Shaping a minibinder for the UPF0251 protein B4O97_04885

A phenylalanine stands on a strand of the bacterial UPF0251 protein B4O97_04885, between an arginine and a lysine, with helices nearby. This is the target site for our 73-residue minibinder. All structures and binding outcomes here are computational estimates, and none has been measured.

Target sequence: MHNSEIPGSRKPGAPRKTRRYRPIGELRRFKPAGIPGSELKRQILHIDEFEAMRLCDLENLSQIEAAETMEVSRGTVQRLLLSGRAKVAGAILRGEMIILDEGEENDE

Starting binder: DDDDDDDDDNIIMRHFTVPIDTGGGRRRINIAVEISVNEEDDEEYIEELIRVLLRPLVWALTGGDDDFKIVED

Backbone model:
């Protein structure tokens, strides 16, 4: 059967602090200058990958602290960091456009 | 019909340059990027996004220099 760990999450009414600067459904594009985005290959960066990098790489939190903030396991933070860093470094080196996306919310 | 693709009403592209000293200062390169921004985005958020996305590369190129400048053209 399914577990019932949902009641264990403590913050039903807490503000959405994951990345409230950008409305849901609006994609952020980051690309090399001087080349139209229509000519660039695209690398999708999921919002959770970005958030893990923001917390650990910009704000210098430990992975345990980031995991607490994101309400995920430390192992999940480590996987997000490995994936996000590889995507970003690869896209920059190959001259691709990074699109910051929540992924699942925009699917139809 | 196409509400999200005809015009990005509040989205503009801003151009930034990040000068990087590599090889202990022997070489200087400029990373030039453009980023879509919303009129409601503040400068701290834009700087944050640039720093998060460029830090892994700059860290590798500089051997751990966190204090890179961002210049808007």
């Amino acid at each position: 059967m399914h577990n019932s760990e949902i009641p264990g999450s403590r913050k039903p009414g807490a503000p959405r602090k994951t990345r409230r600067y950008r409305p849901i459904g609006e994609l952020r594009r980051f690309k090399p200058a001087g080349i139209p985005g229509s000519e660039l290959k695209r690398q999708i960066l999921h919002i959770d990958e970005f958030e893990a990098m923001r917390l650990c790489d910009l704000e210098n939190l430990s992975q345990i602290e980031a995991a607490e903030t994101m309400e995920v396991s430390r192992g999940t933070v480590q996987r997000l960091l490995l994936s996000g860093r590889a995507k970003v470094a690869g896209a920059i080196l190959r001259g691709e456009m990074i699109i910051l996306d929540e992924g699942e919310e925009n699917d139809e | 019909d196409d509400d999200d693709d005809d015009d990005d009403d509040n989205i503009i592209m801003r151009h930034f340059t990040v000068p990087i000293d590599t090889g202990g200062g022997r070489r200087r390169i400029n990373i030039a990027v453009e980023i879509s921004v919303n009129e409601e985005d503040d400068e701290e958020y834009i700087e944050e996004l640039i720093r998060v996305l460029l830090r892994p590369l700059v860290w590798a190129l500089t051997g751990g220099d966190d204090d890179f400048k961002i210049v808007e053209d």

The binder pairs its second strand with the target's Arg29 to Ala33 and lays a helix across the target's Phe30, Phe50 and Leu58. Each variant is made from the template, the best design so far, and its mutations are dropped unless it becomes the new template. Mutated residues are always the binder's.

Problem: With Val33 to Leu and Glu34 to Leu, is the variant predicted to bind more tightly or more loosely?

Solution: Far more loosely, with no reliable pose. Val33 rests against the target's Phe30, and Glu34 forms a salt bridge with its Lys31. Leucine cannot pair with that charge, a plausible cause.

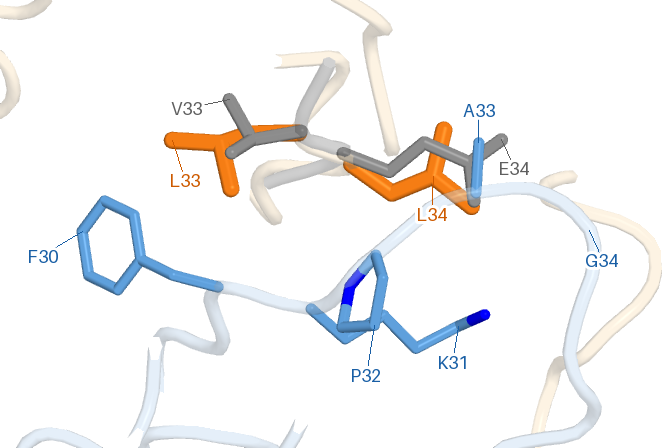
Val33 to Leu and Glu34 to Leu beside target Phe30 and Lys31, with old side chains gray, new ones orange and target residues blue. Only one of the repeated predictions is pictured each time, with dashes for its possible hydrogen bonds; only those that persist from model to model count as bonds in the text.

Problem: Would Ala32 to Tyr with Leu49 to Met be a step backward?

Solution: Yes, predicted binding worsens. Tyr32 keeps the backbone hydrogen bond to target Ala33. Met49 retains leucine's contact with target Phe50 but loses Arg28, and binder Glu48 loses its salt bridge to Arg54.

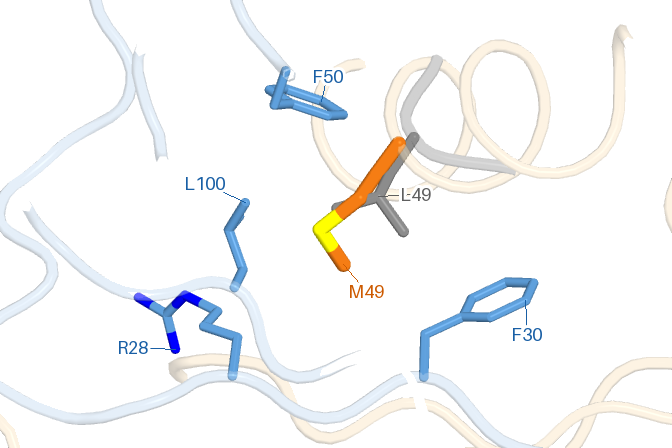
Leu49 to Met near target Arg28 and Phe50.

Problem: Do Glu34 to Lys and Leu53 to Lys bring a gain in affinity?

Solution: No, computed affinity falls sharply, and no pose is convincing. Both look unsuitable: Lys34 would face the target's positive Lys31, and Lys53 would put a charge where leucine nestles among its Phe30, Phe50 and Val88.

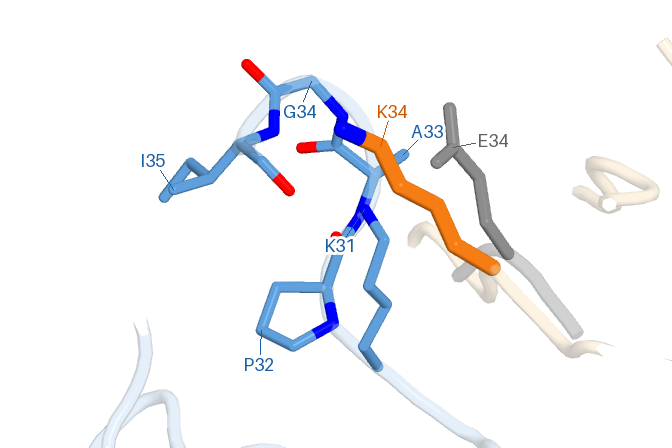
Glu34 to Lys, overlaid on the template's pose, near target Lys31.

Problem: Characterise the effect of Asp41 to Asn, Val52 to Gln and Leu54 to Trp.

Solution: Very unfavourable in the prediction, with no dependable placement. Asn41 lacks the charge for the salt bridge to target Arg28. Gln52 lengthens a side chain set against the target's Phe50, Met53, Arg54 and Leu58, and Trp54 adds bulk beside Phe30. Any could be responsible.

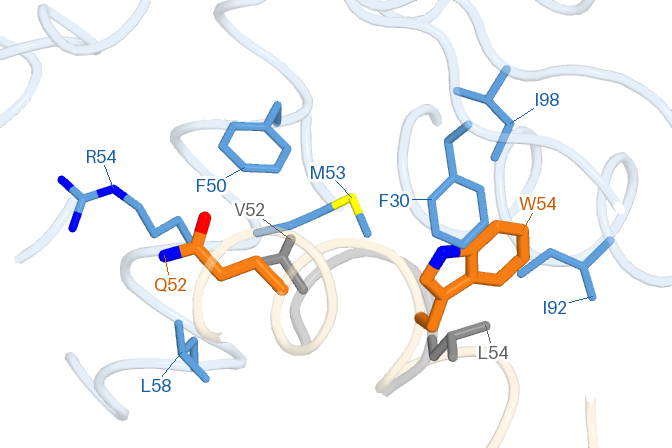
Val52 to Gln and Leu54 to Trp, overlaid on the template's pose, near target Phe30, Phe50 and Met53.

Problem: Do Leu53 to Phe and Leu57 to Trp make a tighter or a looser binder?

Solution: Much looser, by prediction, and the pose is uncertain. Leu53 occupies the hydrophobic patch and Leu57 meets target Ile92. Enlarging both together may crowd the helix.

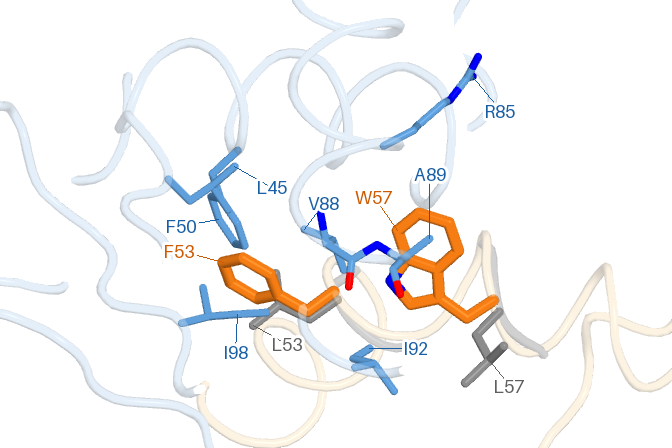
Leu53 to Phe and Leu57 to Trp, overlaid on the template's pose, near target Phe50, Val88 and Ile92.

Problem: Would Ile35 to Val, Asn38 to Pro and Val52 to Thr set the binder back?

Solution: No, they are a predicted step forward, and this becomes the template. Val35 still touches target Phe30. Pro38 trades a hydrogen bond to target Glu26 for contact with Arg28, which binder Val37 now meets too. Thr52, about valine's size, keeps the target's Phe50, Met53 and Arg54 but releases Leu58. The credit cannot be divided.

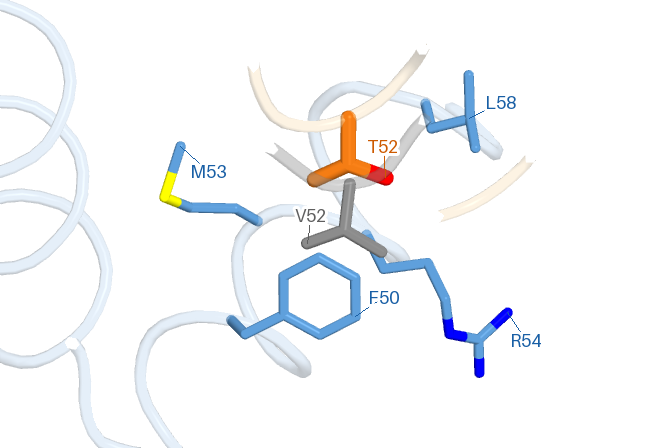
Val52 to Thr among target Phe50, Met53, Arg54 and Leu58.

Problem: Does affinity rise with Glu34 to Asp and Leu49 to Tyr?

Solution: No, expected affinity drops steeply, without a trustworthy pose. Asp34 shortens the partner of target Lys31 but keeps its charge, so suspicion leans toward the bulkier Tyr49, which replaces a leucine touching target Phe50.

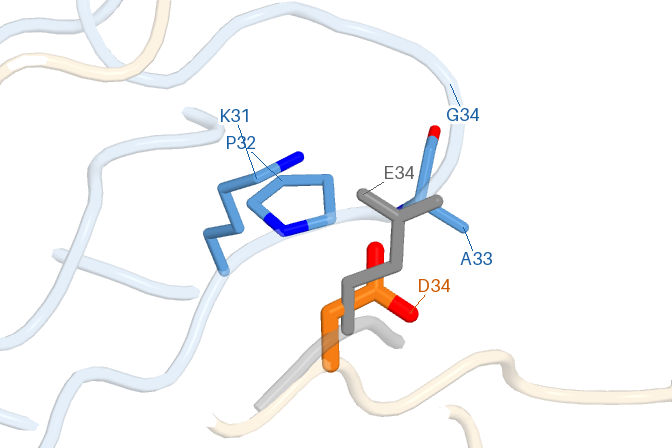
Glu34 to Asp, overlaid on the template's pose, near target Lys31 and Gly34.

Problem: How do Glu34 to Met, Asp41 to Gln and Leu53 to Phe affect binding?

Solution: Modelled binding suffers badly, and no pose is secure. Besides enlarging residue 53, the variant removes the acids paired with target Lys31 and Arg28, which may explain the loss.

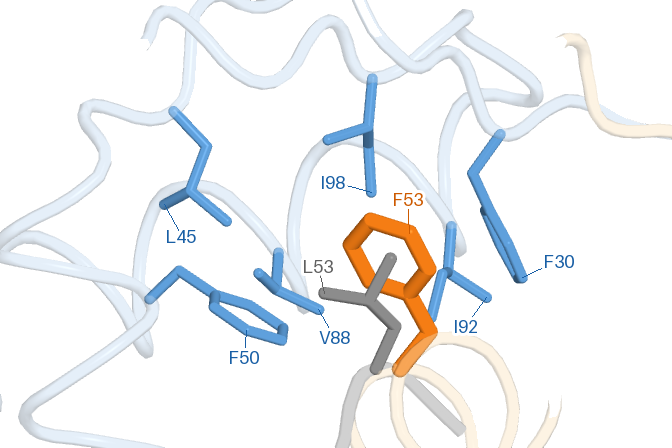
Leu53 to Phe, overlaid on the template's pose, near target Phe30, Phe50 and Val88.

Problem: Is binding tighter or looser with Asp6 to Ile and Val33 to Leu?

Solution: Neither; predicted affinity roughly matches the template's. Residue 6 has no lasting target contact either way. Leu33 leaves target Phe30 and only grazes Lys31 and Ala33, while binder Leu49 picks up Phe30. Leu33 thus seems tolerable, pointing to Leu34 as the first variant's trouble.

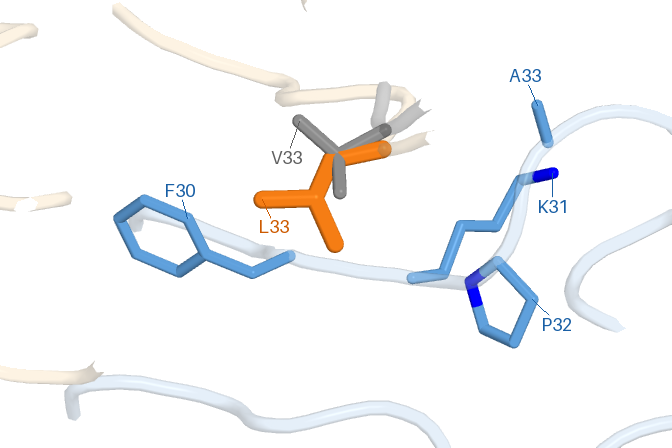
Val33 to Leu near target Phe30, Lys31 and Ala33.

Problem: Would Asp8 to Glu, Ile11 to Val and Leu53 to Phe be a step backward?

Solution: No, the prediction is more like standing still. Residue 8 stays clear of the target, and the shorter Val11 loses target Glu26, merely brushing Gly25. Phe53 keeps leucine's partners and adds the target's Leu45, Ile98 and Leu100 as the pose shifts. A ring can fit here, though these extra contacts bring the variant no net gain.

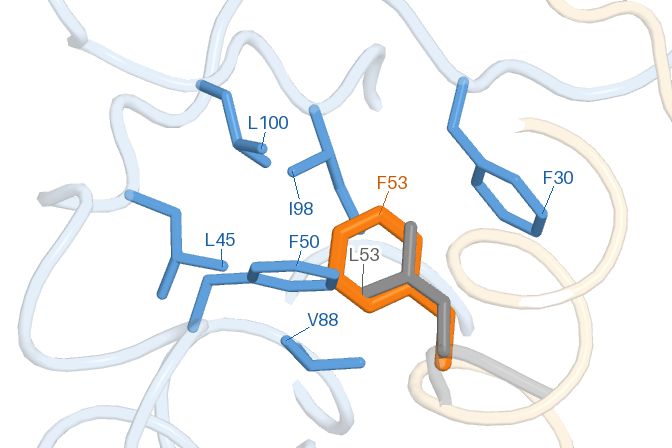
Leu53 to Phe among target Phe30, Leu45, Phe50, Val88, Ile98 and Leu100.

Problem: Are Asp41 to His, Leu54 to Val and Arg55 to Leu affinity-raising mutations?

Solution: No, they reduce computed affinity, and the binder shifts. Val54 still meets target Phe30, but His41 forfeits the Arg28 salt bridge, and Leu55 swaps a hydrogen bond to the target's Asp57 backbone for contact with Leu58. The lost polar links are a likely cost.

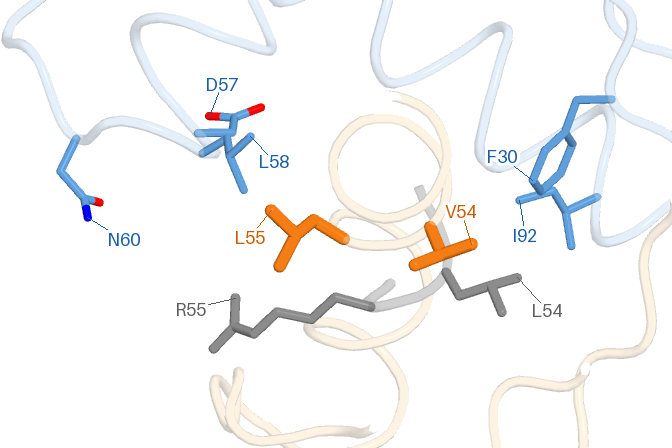
Leu54 to Val and Arg55 to Leu near target Phe30, Asp57 and Leu58.

Problem: Characterise the effect of Asp9 to Asn and Ile11 to Met.

Solution: Favourable: predicted binding improves, giving a new template. Asn9 comes lightly against target Gly25. Where isoleucine touches only target Glu26, the longer, flexible Met11 also reaches Leu27 and Arg28. That reach may help, as may shedding a negative charge near Glu26.

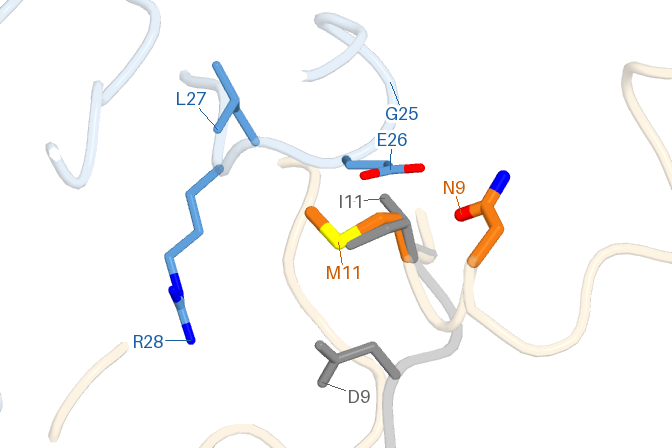
Asp9 to Asn and Ile11 to Met, with the old binder overlaid on the new pose, beside target Gly25 to Arg28.

Problem: Do Asp41 to Tyr, Tyr45 to His and Leu53 to Phe tighten or loosen binding?

Solution: They loosen predicted binding greatly, leaving no credible pose. Asp41 and Tyr45 both engage target Arg28, by charge and by packing. Since Phe53 can be accommodated, disturbing them is the likelier cause.

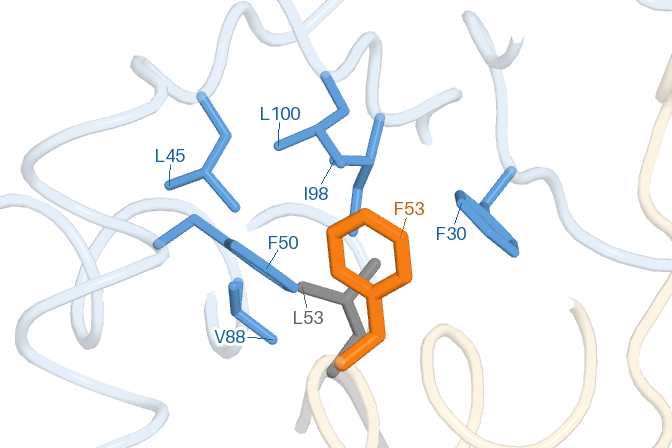
Leu53 to Phe near target Phe30, Phe50 and Val88.

Problem: Would Val33 to Leu with Glu34 to Asp cost the binder ground?

Solution: No, it gains ground in the prediction and becomes the template. Leu33 again leaves target Phe30. Asp34 preserves the backbone bond and salt bridge to target Lys31 and adds a hydrogen bond to the Gly34 backbone. Binder Arg55 also gains a bond to the target's Leu58 backbone. Leu33 looked neutral earlier, so the shorter acid, or the pairing, probably helps.

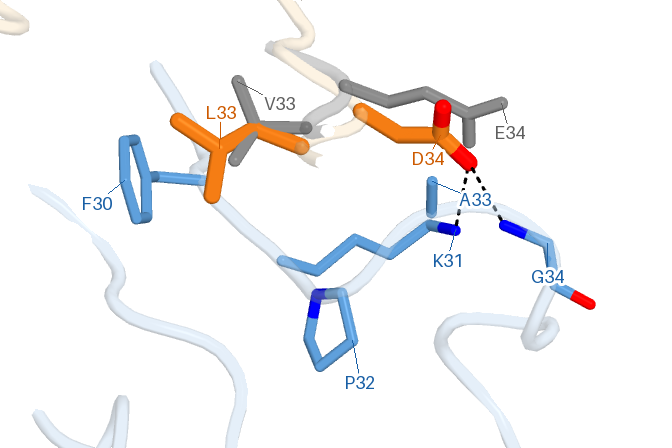
Val33 to Leu and Glu34 to Asp beside target Phe30, Lys31 and Gly34.

Problem: Is affinity gained with Gly24 to Asp, Leu49 to Tyr and Trp59 to Arg?

Solution: No, modelled affinity is much reduced. Asp24 stays off the target, Arg59 gains a bond to its Asp57 backbone, and Tyr49 extends from target Phe50 to Arg28, Phe30 and Leu100. However, binder Ser36 loses a hydrogen bond to Arg29 and Val37 loses Arg28, so the ring may be disturbing the paired strand.

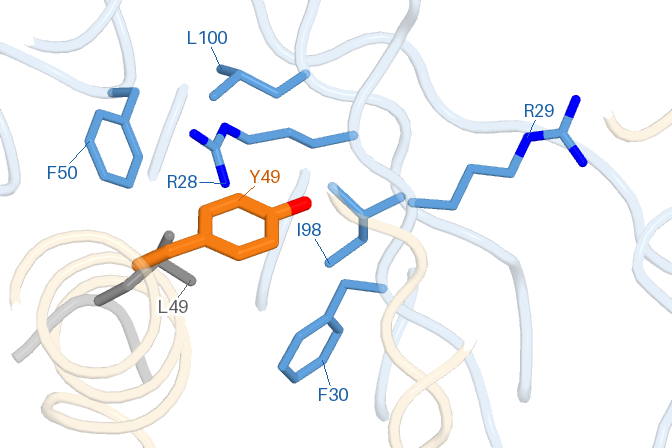
Leu49 to Tyr among target Arg28, Phe30, Phe50 and Leu100.

Problem: What do Ser36 to Thr, Leu49 to Tyr and Arg55 to Thr do to binding?

Solution: Expected binding suffers severely, with no settled pose. Thr36 adds a methyl where serine bonds to target Arg29, and Thr55 is probably too short for arginine's bonds to the target's Asp57 and Leu58. Tyr49 is again a suspect, though never tested alone.

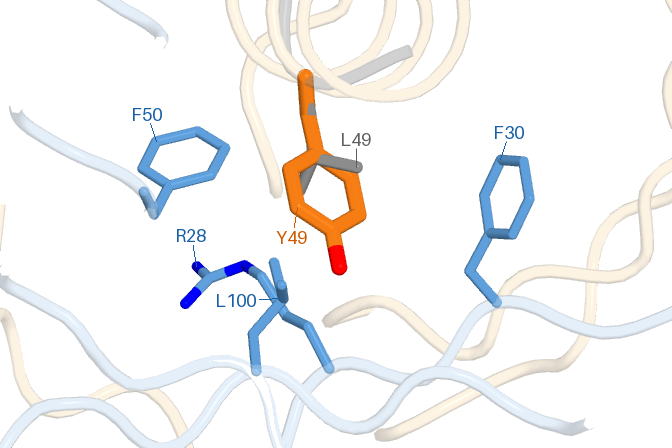
Leu49 to Tyr, overlaid on the template's pose, near target Phe30 and Phe50.

Problem: With Asp2 to Trp and Leu57 to Tyr, is the binder tighter or looser?

Solution: Looser, as computed. Residue 2, previously free of the target, skims its Arg20, and Tyr57 meets Ile92 just as leucine does. These contacts do not explain the decline.

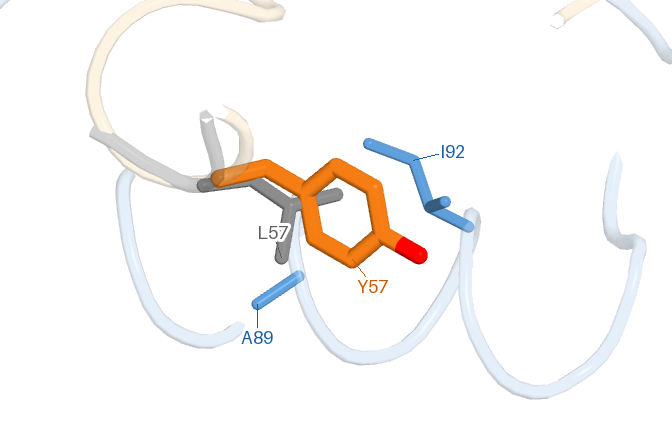
Leu57 to Tyr near target Ala89 and Ile92.

Problem: Would Glu48 to Ile with Leu57 to Phe be a step backward?

Solution: Yes, predicted binding worsens. Ile48 removes a like charge near target Glu59 and touches Arg54 as well as Leu58, while Phe57 keeps Ile92. Yet binder Leu54, Arg55 and Pro56 each lose a contact, suggesting the helix sits less well.

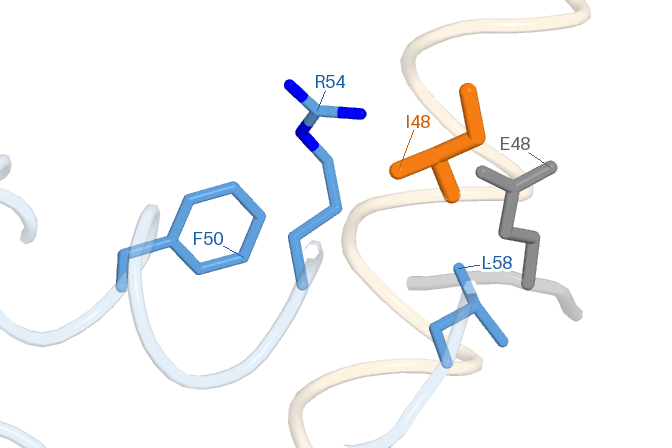
Glu48 to Ile near target Arg54 and Leu58.

The best design overall carries Asn9, Met11, Leu33, Asp34, Val35, Pro38 and Thr52. It is predicted to bind far better than the start, with a confidently modelled interface.

Final binder: DDDDDDDDNNMIMRHFTVPIDTGGGRRRINIALDVSVPEEDDEEYIEELIRTLLRPLVWALTGGDDDFKIVED

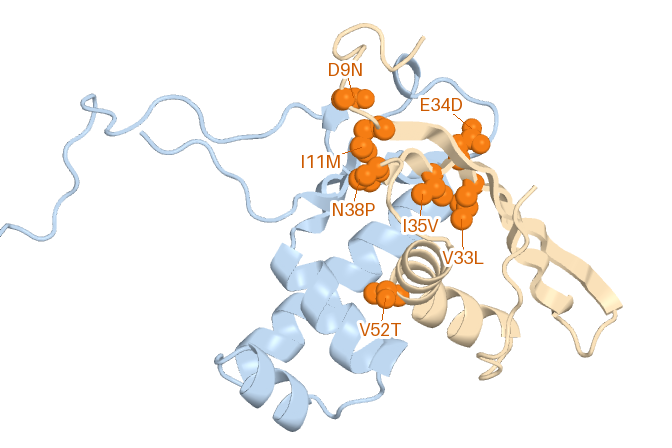
The final complex, with the target pale blue, the binder pale orange and side chains that differ from the start as orange spheres.

The predictions favor a binder strand paired with the target's Arg29 to Ala33, with acids at binder positions 34 and 41 for target Lys31 and Arg28. Every variant losing either acid fares worse. They also favor Val35 against target Phe30, Pro38 against Arg28, and Asn9 and Met11 along Gly25 to Leu27, though these arrive in groups.

On the helix, they favor leucines at 49, 53 and 57 for the target's Phe30, Phe50, Val88 and Ile92, a compact residue at 52, and Arg55 to reach the target's backbone. Phenylalanine at 53 appears tolerable but shows no benefit. Charge in that hydrophobic patch and aromatic rings at 49 or 57 occur only in variants with weaker predicted binding, so they are best avoided.